Substitutions in an antibody Fv against a Helicobacter HMA domain-containing protein

Toward its C-terminus, the HMA domain-containing protein from Helicobacter mixes lysines and glutamates with valine, isoleucine and phenylalanine. An antibody at such a site has to cover greasy side chains without stripping water from charged groups it cannot pair. All structures and binding effects described here are predicted by computation, and none has been measured.

Target sequence: MKIQCVNIKCQGCVNKIQESLGQKFPTLKVDIPSQSVEVDANEEELKEIKAKLQELGFLKSEGVIGKIKGFFQ

Starting Fv: VH: QVQLVQSGAEVKKPGASVKVSCKASGYTFTNFAMNWVRQATGQGLEWMGWMDPEDGDTGYAQKFQGRVTMTRNTSISTAYMELSSLRSEDTAVYYCARDYDENATNEEDNMEVWGQGTTVTVSS VL: QSVLTQPPSVSAAPGQKVTISCSGSSSNIGGYDVYWYQQLPGTAPKLLIYSNSNRMSGIPDRFSGSKSGTSATLGITGLQTGDEADYYCGTIDTSLIGALVFGGGTKLTVL

Here is the predicted structure of the unmutated complex.
Amino acid sequence: MKIQCVNIKCQGCVNKIQESLGQKFPTLKVDIPSQSVEVDANEEELKEIKAKLQELGFLKSEGVIGKIKGFFQ
Amino acid sequence: QVQLVQSGAEVKKPGASVKVSCKASGYTFTNFAMNWVRQATGQGLEWMGWMDPEDGDTGYAQKFQGRVTMTRNTSISTAYMELSSLRSEDTAVYYCARDYDENATNEEDNMEVWGQGTTVTVSS
Amino acid sequence: QSVLTQPPSVSAAPGQKVTISCSGSSSNIGGYDVYWYQQLPGTAPKLLIYSNSNRMSGIPDRFSGSKSGTSATLGITGLQTGDEADYYCGTIDTSLIGALVFGGGTKLTVL
Repeated sequence: MKIQCVNIKCQGCVNKIQESLGQKFPTLKVDIPSQSVEVDANEEELKEIKAKLQELGFLKSEGVIGKIKGFFQ
Repeated sequence: QVQLVQSGAEVKKPGASVKVSCKASGYTFTNFAMNWVRQATGQGLEWMGWMDPEDGDTGYAQKFQGRVTMTRNTSISTAYMELSSLRSEDTAVYYCARDYDENATNEEDNMEVWGQGTTVTVSS
Repeated sequence: QSVLTQPPSVSAAPGQKVTISCSGSSSNIGGYDVYWYQQLPGTAPKLLIYSNSNRMSGIPDRFSGSKSGTSATLGITGLQTGDEADYYCGTIDTSLIGALVFGGGTKLTVL
């Protein structure tokens, strides 16, 4: 499973993610060039991982604008 | 705490432009999209467009296409809305509004947050 | 004139219930989620209900939303004088490049 992220600017950000999630989710990998987190997780575990990534400031918010951006090209 | 503070009231003549600022604090500015909404005195809400502070991408309501520009300066966490070729019918309160996040576990990120509004008066 | 039609006003006594309707079309309410906003006098709007029926954090359960076909309804029970406000529905409208649109608003008076 690959989670699109934002604001992963350096190894410090990677270390923060790994410190928060890496022990519980040992398959977790962070990729700065693609701004993504890859992990083997079920649907419930994904919710937990996304909640932590959001708390740390690495997820884009999901509100109404995310649903309408595709109409503007 | 999450807060949006807008610039002060403006009085403009027809044909001029106005640029309203919206300074964000208490959250990661680039993680939340920003709406701009206006409301003429005694009237309803009118959506003007959105701006994504991460990359500066925008989408404008057709009514404002060609007259509105929405920008940001990420280094000072500030969004801007500029409306040109002003007319008397552009007299309104202009609001910035940070999008909500339906996945947030805390109240401040879950809520849609509005600035206090900026009154723009266009008169000759 | 909005593509979303709301009654201009509704009223009821404290403790009673009221509903506020929002009528649209297949290009908006029929295909997309409905949002409800409260605007207390002299203040910015506040999002109450997102995605048709979900209350924002801190919104009491006496506020409820529903949608059927091309119409949506905000319900308020146990009316209080502090509920006196303007209420707006909002949604996406694909006939306007997927723009957000608001209804004309409904003034609720608590008598």

Numbering is sequential along each chain and follows no antibody scheme. Each step modifies the template, the best design so far, and is compared with it.

Step 1 makes heavy-chain T28S+D99I and light-chain S51N+I92T. The starting Fv has no reliable placement on the target, so its residues have no assignable contacts. The variant is inferior by the score. It cannot be placed reliably either, which leaves the loss unexplained.

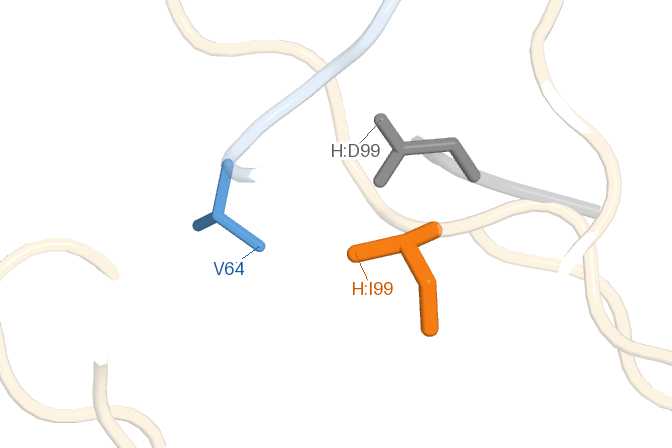
Heavy-chain D99I near target Val64, with the old binder overlaid on the new pose, the old side chain gray, the new one orange and the target blue. Dashes in these pictures mark polar contacts in a single prediction; the text follows the consensus of the predictions, so the two can differ.

Step 2 tries heavy-chain T105V with light-chain Y35F+T94S+I97N. By the score it is about level with the template, which stays. Removing hydroxyls at some positions and hydrocarbon at others leaves the binding mode unresolved.

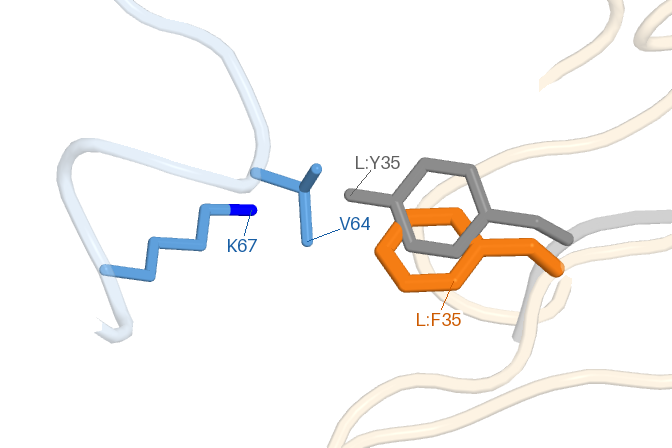
Light-chain Y35F beside target Val64 and Lys67.

In step 3, heavy-chain F32Y+D52Q+E54T+E102H removes acids from CDR-H2 and CDR-H3 and adds a hydroxyl to CDR-H1. The result is inferior by the score. Losing negative charge may be costly against a lysine-rich target, but no dependable geometry supports that inference.

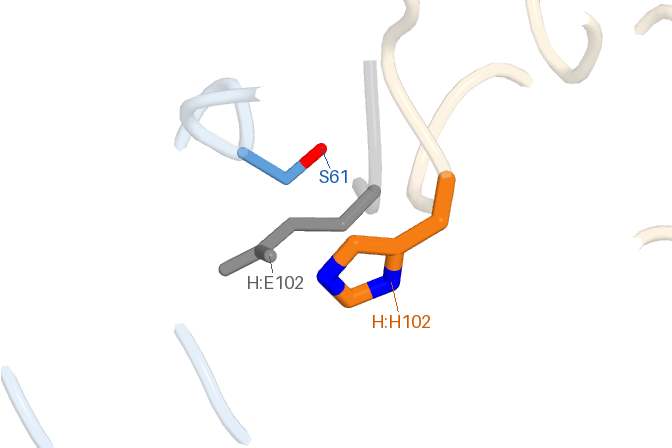
Heavy-chain E102H near target Ser61, with the old binder overlaid on the new pose.

Step 4 redistributes aromatic rings among the loops through heavy-chain F32N+D52W+Y100I. This too is inferior by the score, and the model is too uncertain to show why.

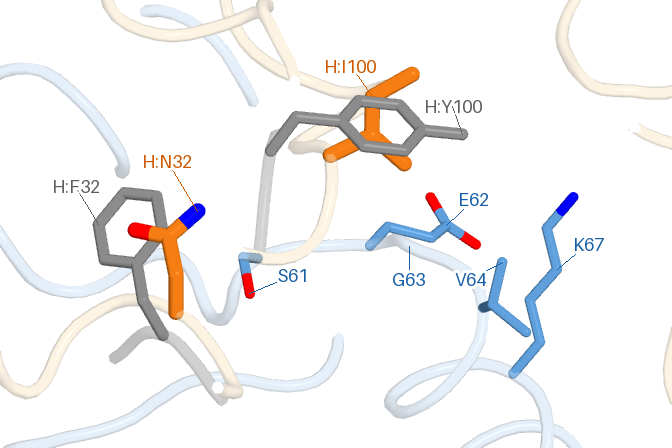
Heavy-chain Y100I+F32N with target Ser61 through Val64 and Lys67.

Step 5, heavy-chain N31Y+D52N+G59R+Y100L, alters every heavy-chain CDR and shifts the charge in the positive direction. By the score the variant is inferior, again without a trustworthy pose.

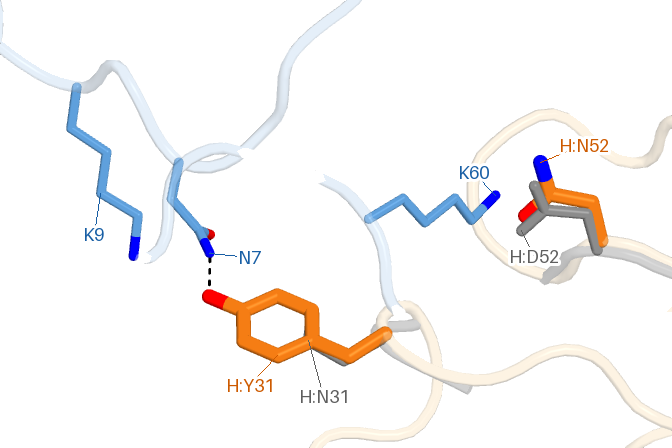
Heavy-chain N31Y+D52N near target Asn7, Lys9 and Lys60, with the old binder overlaid on the new pose.

Step 6 adds an acid with heavy-chain N31D and constrains the CDR-L3 backbone with light-chain G98P. The score is essentially unchanged and the placement remains uncertain, so neither is kept.

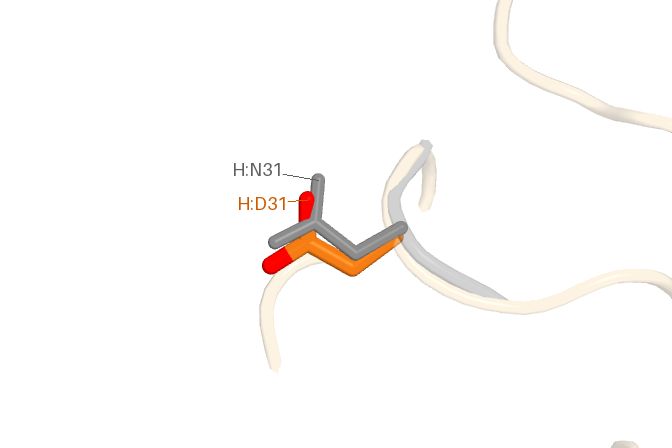
Heavy-chain N31D, with the old binder overlaid on the new pose and no target residue near enough to draw.

Step 7 lengthens a polar CDR-L2 side chain with light-chain S51Q alone. It is roughly equal to the template by the score, settles no binding mode and is set aside.

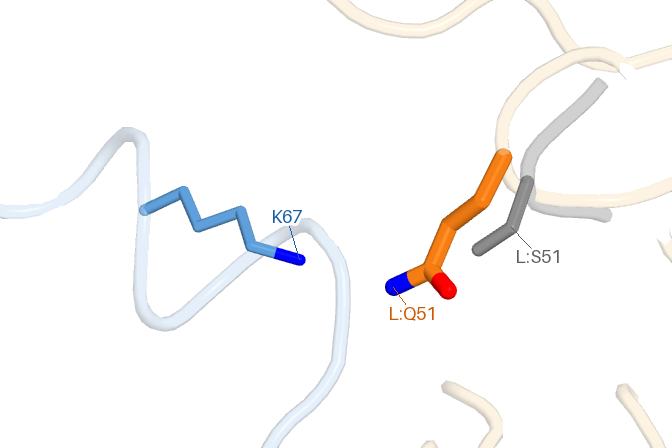
Light-chain S51Q beside target Lys67.

Step 8 combines heavy-chain D52S+T105N with light-chain Y35T and proves inferior by the score, with no contacts to interpret. Every variant so far that replaces heavy-chain Asp52 has lost ground. That suggests the acid matters, although it never changes alone.

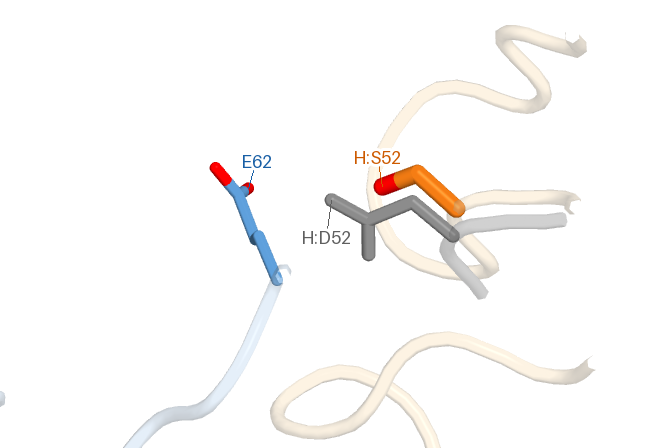
Heavy-chain D52S near target Glu62, with the old binder overlaid on the new pose.

Step 9 is heavy-chain A33L, at a CDR-H1 alanine with no assignable partner. The variant is superior by the score and becomes the template. The Fv now takes a well-defined pose, with heavy-chain Leu33 resting against target Ile65 and Lys69. Leucine probably reaches nonpolar surface that a methyl group cannot, formed by the isoleucine and the hydrocarbon stem of the lysine. As the only substitution, it can take the credit.

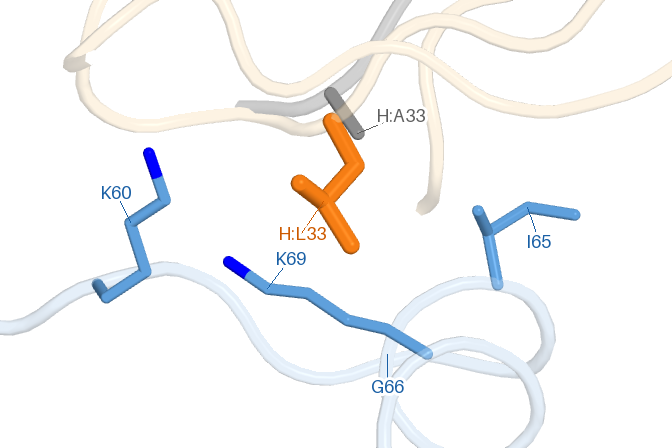
Heavy-chain A33L among target Lys60, Ile65, Gly66 and Lys69.

Step 10 makes heavy-chain D109H and light-chain M56P+G98A. In the template, heavy-chain Asp109 hydrogen-bonds to target Gln54, light-chain Met56 has no persistent contact, and light-chain Gly98 only grazes target Ile68 and Phe71. By the score the combination is superior, and all of it carries forward.

Heavy-chain His109 keeps the hydrogen bond, light-chain Pro56 stays out of the interface, and light-chain Ala98 packs against target Phe71. Light-chain Ile92 moves from target Phe71 to Val64, light-chain Leu100 leaves target Ile68, and heavy-chain Asp101 gains a bond to the backbone of target Glu62. A new methyl against an aromatic ring is a plausible source of the gain, but it is not tested separately.

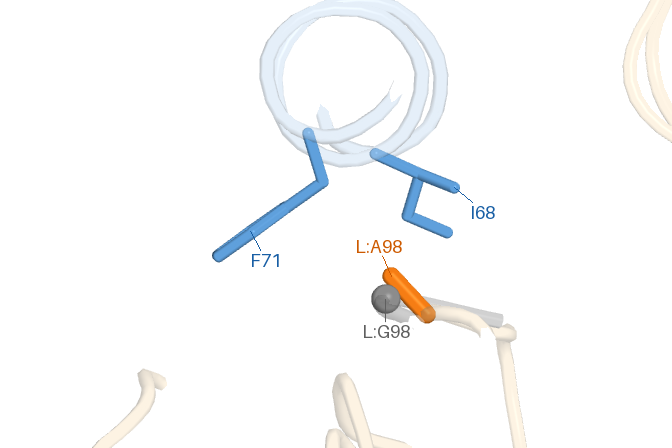
Light-chain G98A with target Ile68 and Phe71.

Step 11 is heavy-chain D99E+H109D. Heavy-chain Asp99 lies against target Gly63 and Ile65 and hydrogen-bonds to the target backbone at Val64, Ile65 and Gly66, while heavy-chain His109 bonds to target Gln54. The pair is far superior by the score and forms the next template.

Heavy-chain Glu99 bonds to the target backbone at Gly63, Ile65 and Gly66, and the restored heavy-chain Asp109 still reaches target Gln54. The backbone of heavy-chain Leu33 gains a bond to target Ser61, heavy-chain Tyr100 bonds to the backbone of target Val64, and heavy-chain Asn103 meets target Leu59. A target helix begins at Val64, and the exposed NH groups of a first helical turn suit a carboxylate. Either acid supplies one, so the gain may come from the longer reach, the restored charge at heavy-chain position 109, or both.

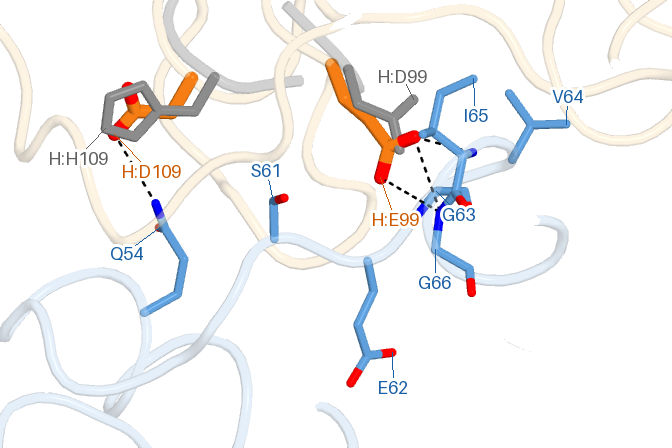
Heavy-chain D99E+H109D with target Gln54 and Ser61 through Gly66.

Step 12, heavy-chain D101H, replaces an aspartate that sits on target Ser61 and bonds to the backbone of target Glu62. It is far inferior by the score. The histidine merely brushes target Ser61 and lacks the backbone bond. Heavy-chain Thr30 also loses its bond to target Lys60, as does heavy-chain Asn31 to target Asn7 and Gly57. New links from heavy-chain Glu102 and light-chain Tyr35 to target Lys67 do not compensate. A small acid seems to fit this target loop much better than a bulkier, mostly neutral ring.

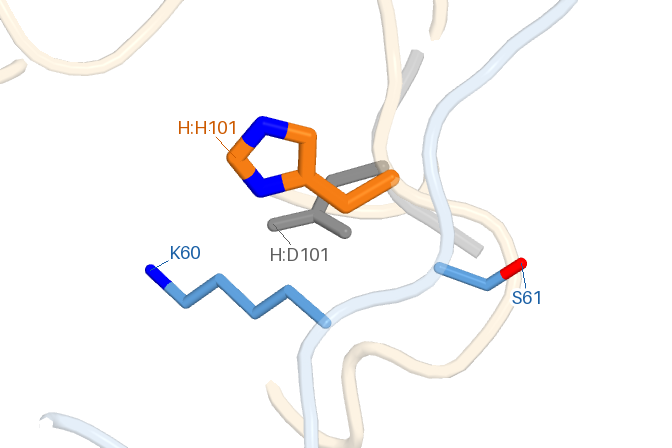
Heavy-chain D101H near target Lys60 and Ser61, with the old binder overlaid on the new pose.

Step 13 changes the same aspartate with heavy-chain D101N and adds light-chain Y32H, at a tyrosine lying against target Phe71. By the score this variant is also far inferior. Both new residues keep their predecessors' contacts, so the local picture does not explain the drop. Elsewhere, heavy-chain Leu33 loses its bond to target Ser61, and target Gly63 loses its bond from heavy-chain Glu99 and its packing with heavy-chain Tyr100. Heavy-chain Glu102 again pairs with target Lys67. Both replacements of heavy-chain Asp101 remove a negative charge, which may help hold CDR-H3 in register, though the light-chain substitution could contribute here.

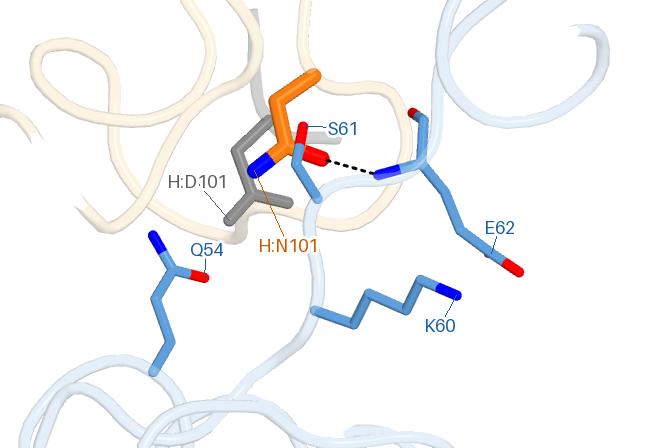
Heavy-chain D101N with target Gln54, Lys60, Ser61 and Glu62.

Step 14 pairs heavy-chain E99K with light-chain T94D. The glutamate bonds to the start of the target helix, and the threonine touches target Phe71. The outcome is far inferior by the score, and the Fv can no longer be placed with confidence. Lysine cannot accept hydrogen bonds from backbone NH groups, and aspartate is a poor partner for a phenyl ring, so either could be responsible.

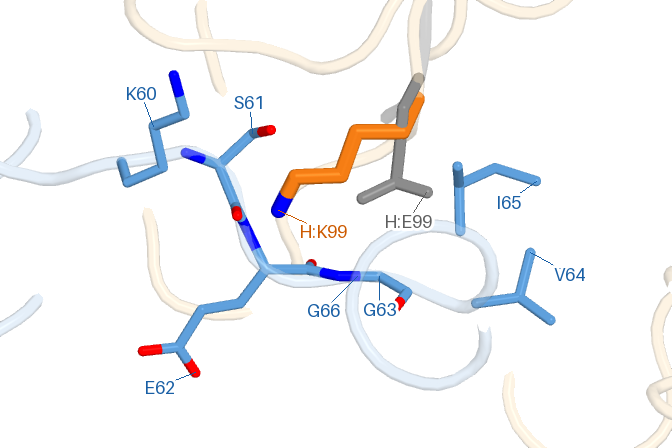
Heavy-chain E99K near target Lys60 through Gly66, with the variant overlaid on the earlier design's pose.

Step 15 makes heavy-chain M34F+E99D+M111K and light-chain Y32H. Neither methionine has a lasting target contact, the glutamate engages the helix start, and the tyrosine lies on target Phe71. The variant is superior by the score and replaces the template.

Heavy-chain Asp99 bonds along the target backbone from Gly63 through Gly66, and light-chain His32 stays on target Phe71. Heavy-chain Phe34 only skims target Ile65, and heavy-chain Lys111 finds no stable partner. New packing joins heavy-chain Glu54, Tyr100 and Asn103 to target Lys60, Val64 and Gln54, respectively, while heavy-chain Asn31 and Tyr100 give up some hydrogen bonding. The methionine replacements may act indirectly through loop shape, but no substitution is isolated. Since light-chain Y32H is tolerated here, heavy-chain D101N is the likelier cause of the loss in step 13.

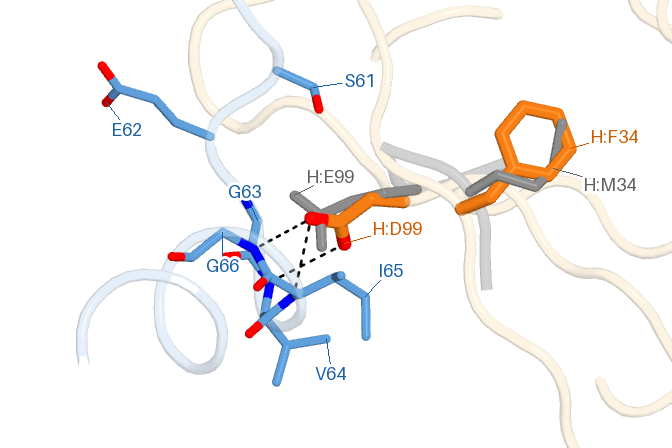
Heavy-chain E99D+M34F with target Ser61 through Gly66.

Step 16 tries heavy-chain W50L+D52Y+A104Y with light-chain D33Y. Heavy-chain Trp50 covers target Ile65, Lys69 and Phe72, and heavy-chain Ala104 touches target Gln54. Salt bridges join heavy-chain Asp52 to target Lys60 and Lys69, and light-chain Asp33 to target Lys67. By the score the variant is far inferior, and its pose is undefined. Shrinking a broad nonpolar contact while depriving the lysines of acidic partners probably accounts for this, though the shares cannot be separated.

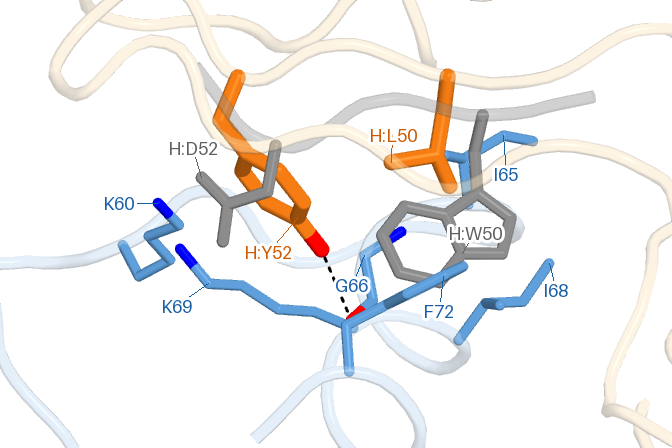
Heavy-chain W50L+D52Y with target Lys60, Ile65, Gly66, Ile68, Lys69 and Phe72.

Step 17 is heavy-chain D99Y+N103L. The aspartate bonds to the helix start, while the asparagine lies against target Lys50, Gln54 and Leu59 and hydrogen-bonds to target Glu62. The pair is far inferior by the score, with no reliable placement. Tyrosine is probably too bulky and too weak an acceptor to stand in for the carboxylate, and a leucine side chain cannot hydrogen-bond at all.

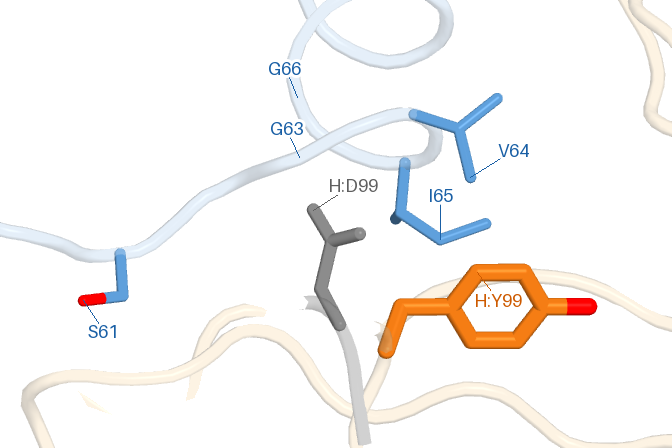
Heavy-chain D99Y with target Ser61 and Gly63 through Gly66.

The best design is that of step 15, far superior to the start by the score and confidently modelled at the interface. It carries heavy-chain A33L+M34F+M111K and light-chain Y32H+M56P+G98A.

Final Fv: VH: QVQLVQSGAEVKKPGASVKVSCKASGYTFTNFLFNWVRQATGQGLEWMGWMDPEDGDTGYAQKFQGRVTMTRNTSISTAYMELSSLRSEDTAVYYCARDYDENATNEEDNKEVWGQGTTVTVSS VL: QSVLTQPPSVSAAPGQKVTISCSGSSSNIGGHDVYWYQQLPGTAPKLLIYSNSNRPSGIPDRFSGSKSGTSATLGITGLQTGDEADYYCGTIDTSLIAALVFGGGTKLTVL

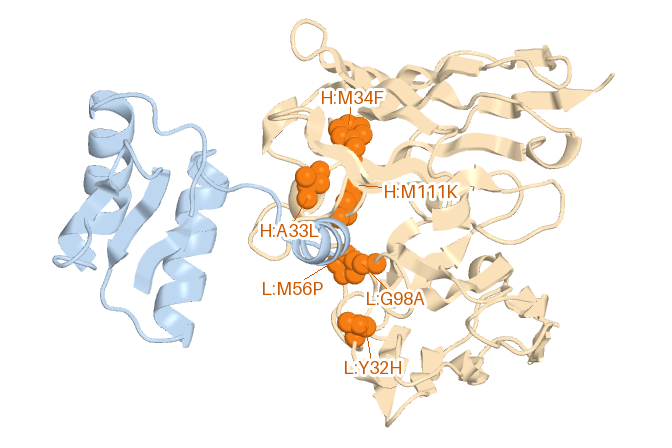
The final complex, with the target pale blue, the binder pale orange and side chains that differ from the start as orange spheres.

The predictions favor a binder that meets the target backbone from Glu62 to Gly66 with carboxylates: aspartate or glutamate at heavy-chain position 99, and aspartate at heavy-chain position 101. They also favor acids facing target Lys60, Lys67 and Lys69, supplied by heavy-chain Asp52 and Glu54 and light-chain Asp33. Heavy-chain Asn31, Asn103 and Asp109 add polar contacts.

The nonpolar face of the target helix is best covered, in these models, by leucine at heavy-chain position 33 and tryptophan at heavy-chain position 50 over target Ile65, with light-chain His32, Thr94 and Ala98 around target Phe71. Only heavy-chain Leu33 and Asp101 are supported by single substitutions, and the rest is inferred from contacts and grouped changes. The predictions argue against neutralizing heavy-chain Asp101, placing a basic or bulky uncharged residue at heavy-chain position 99, or removing the acids that pair with the target's lysines.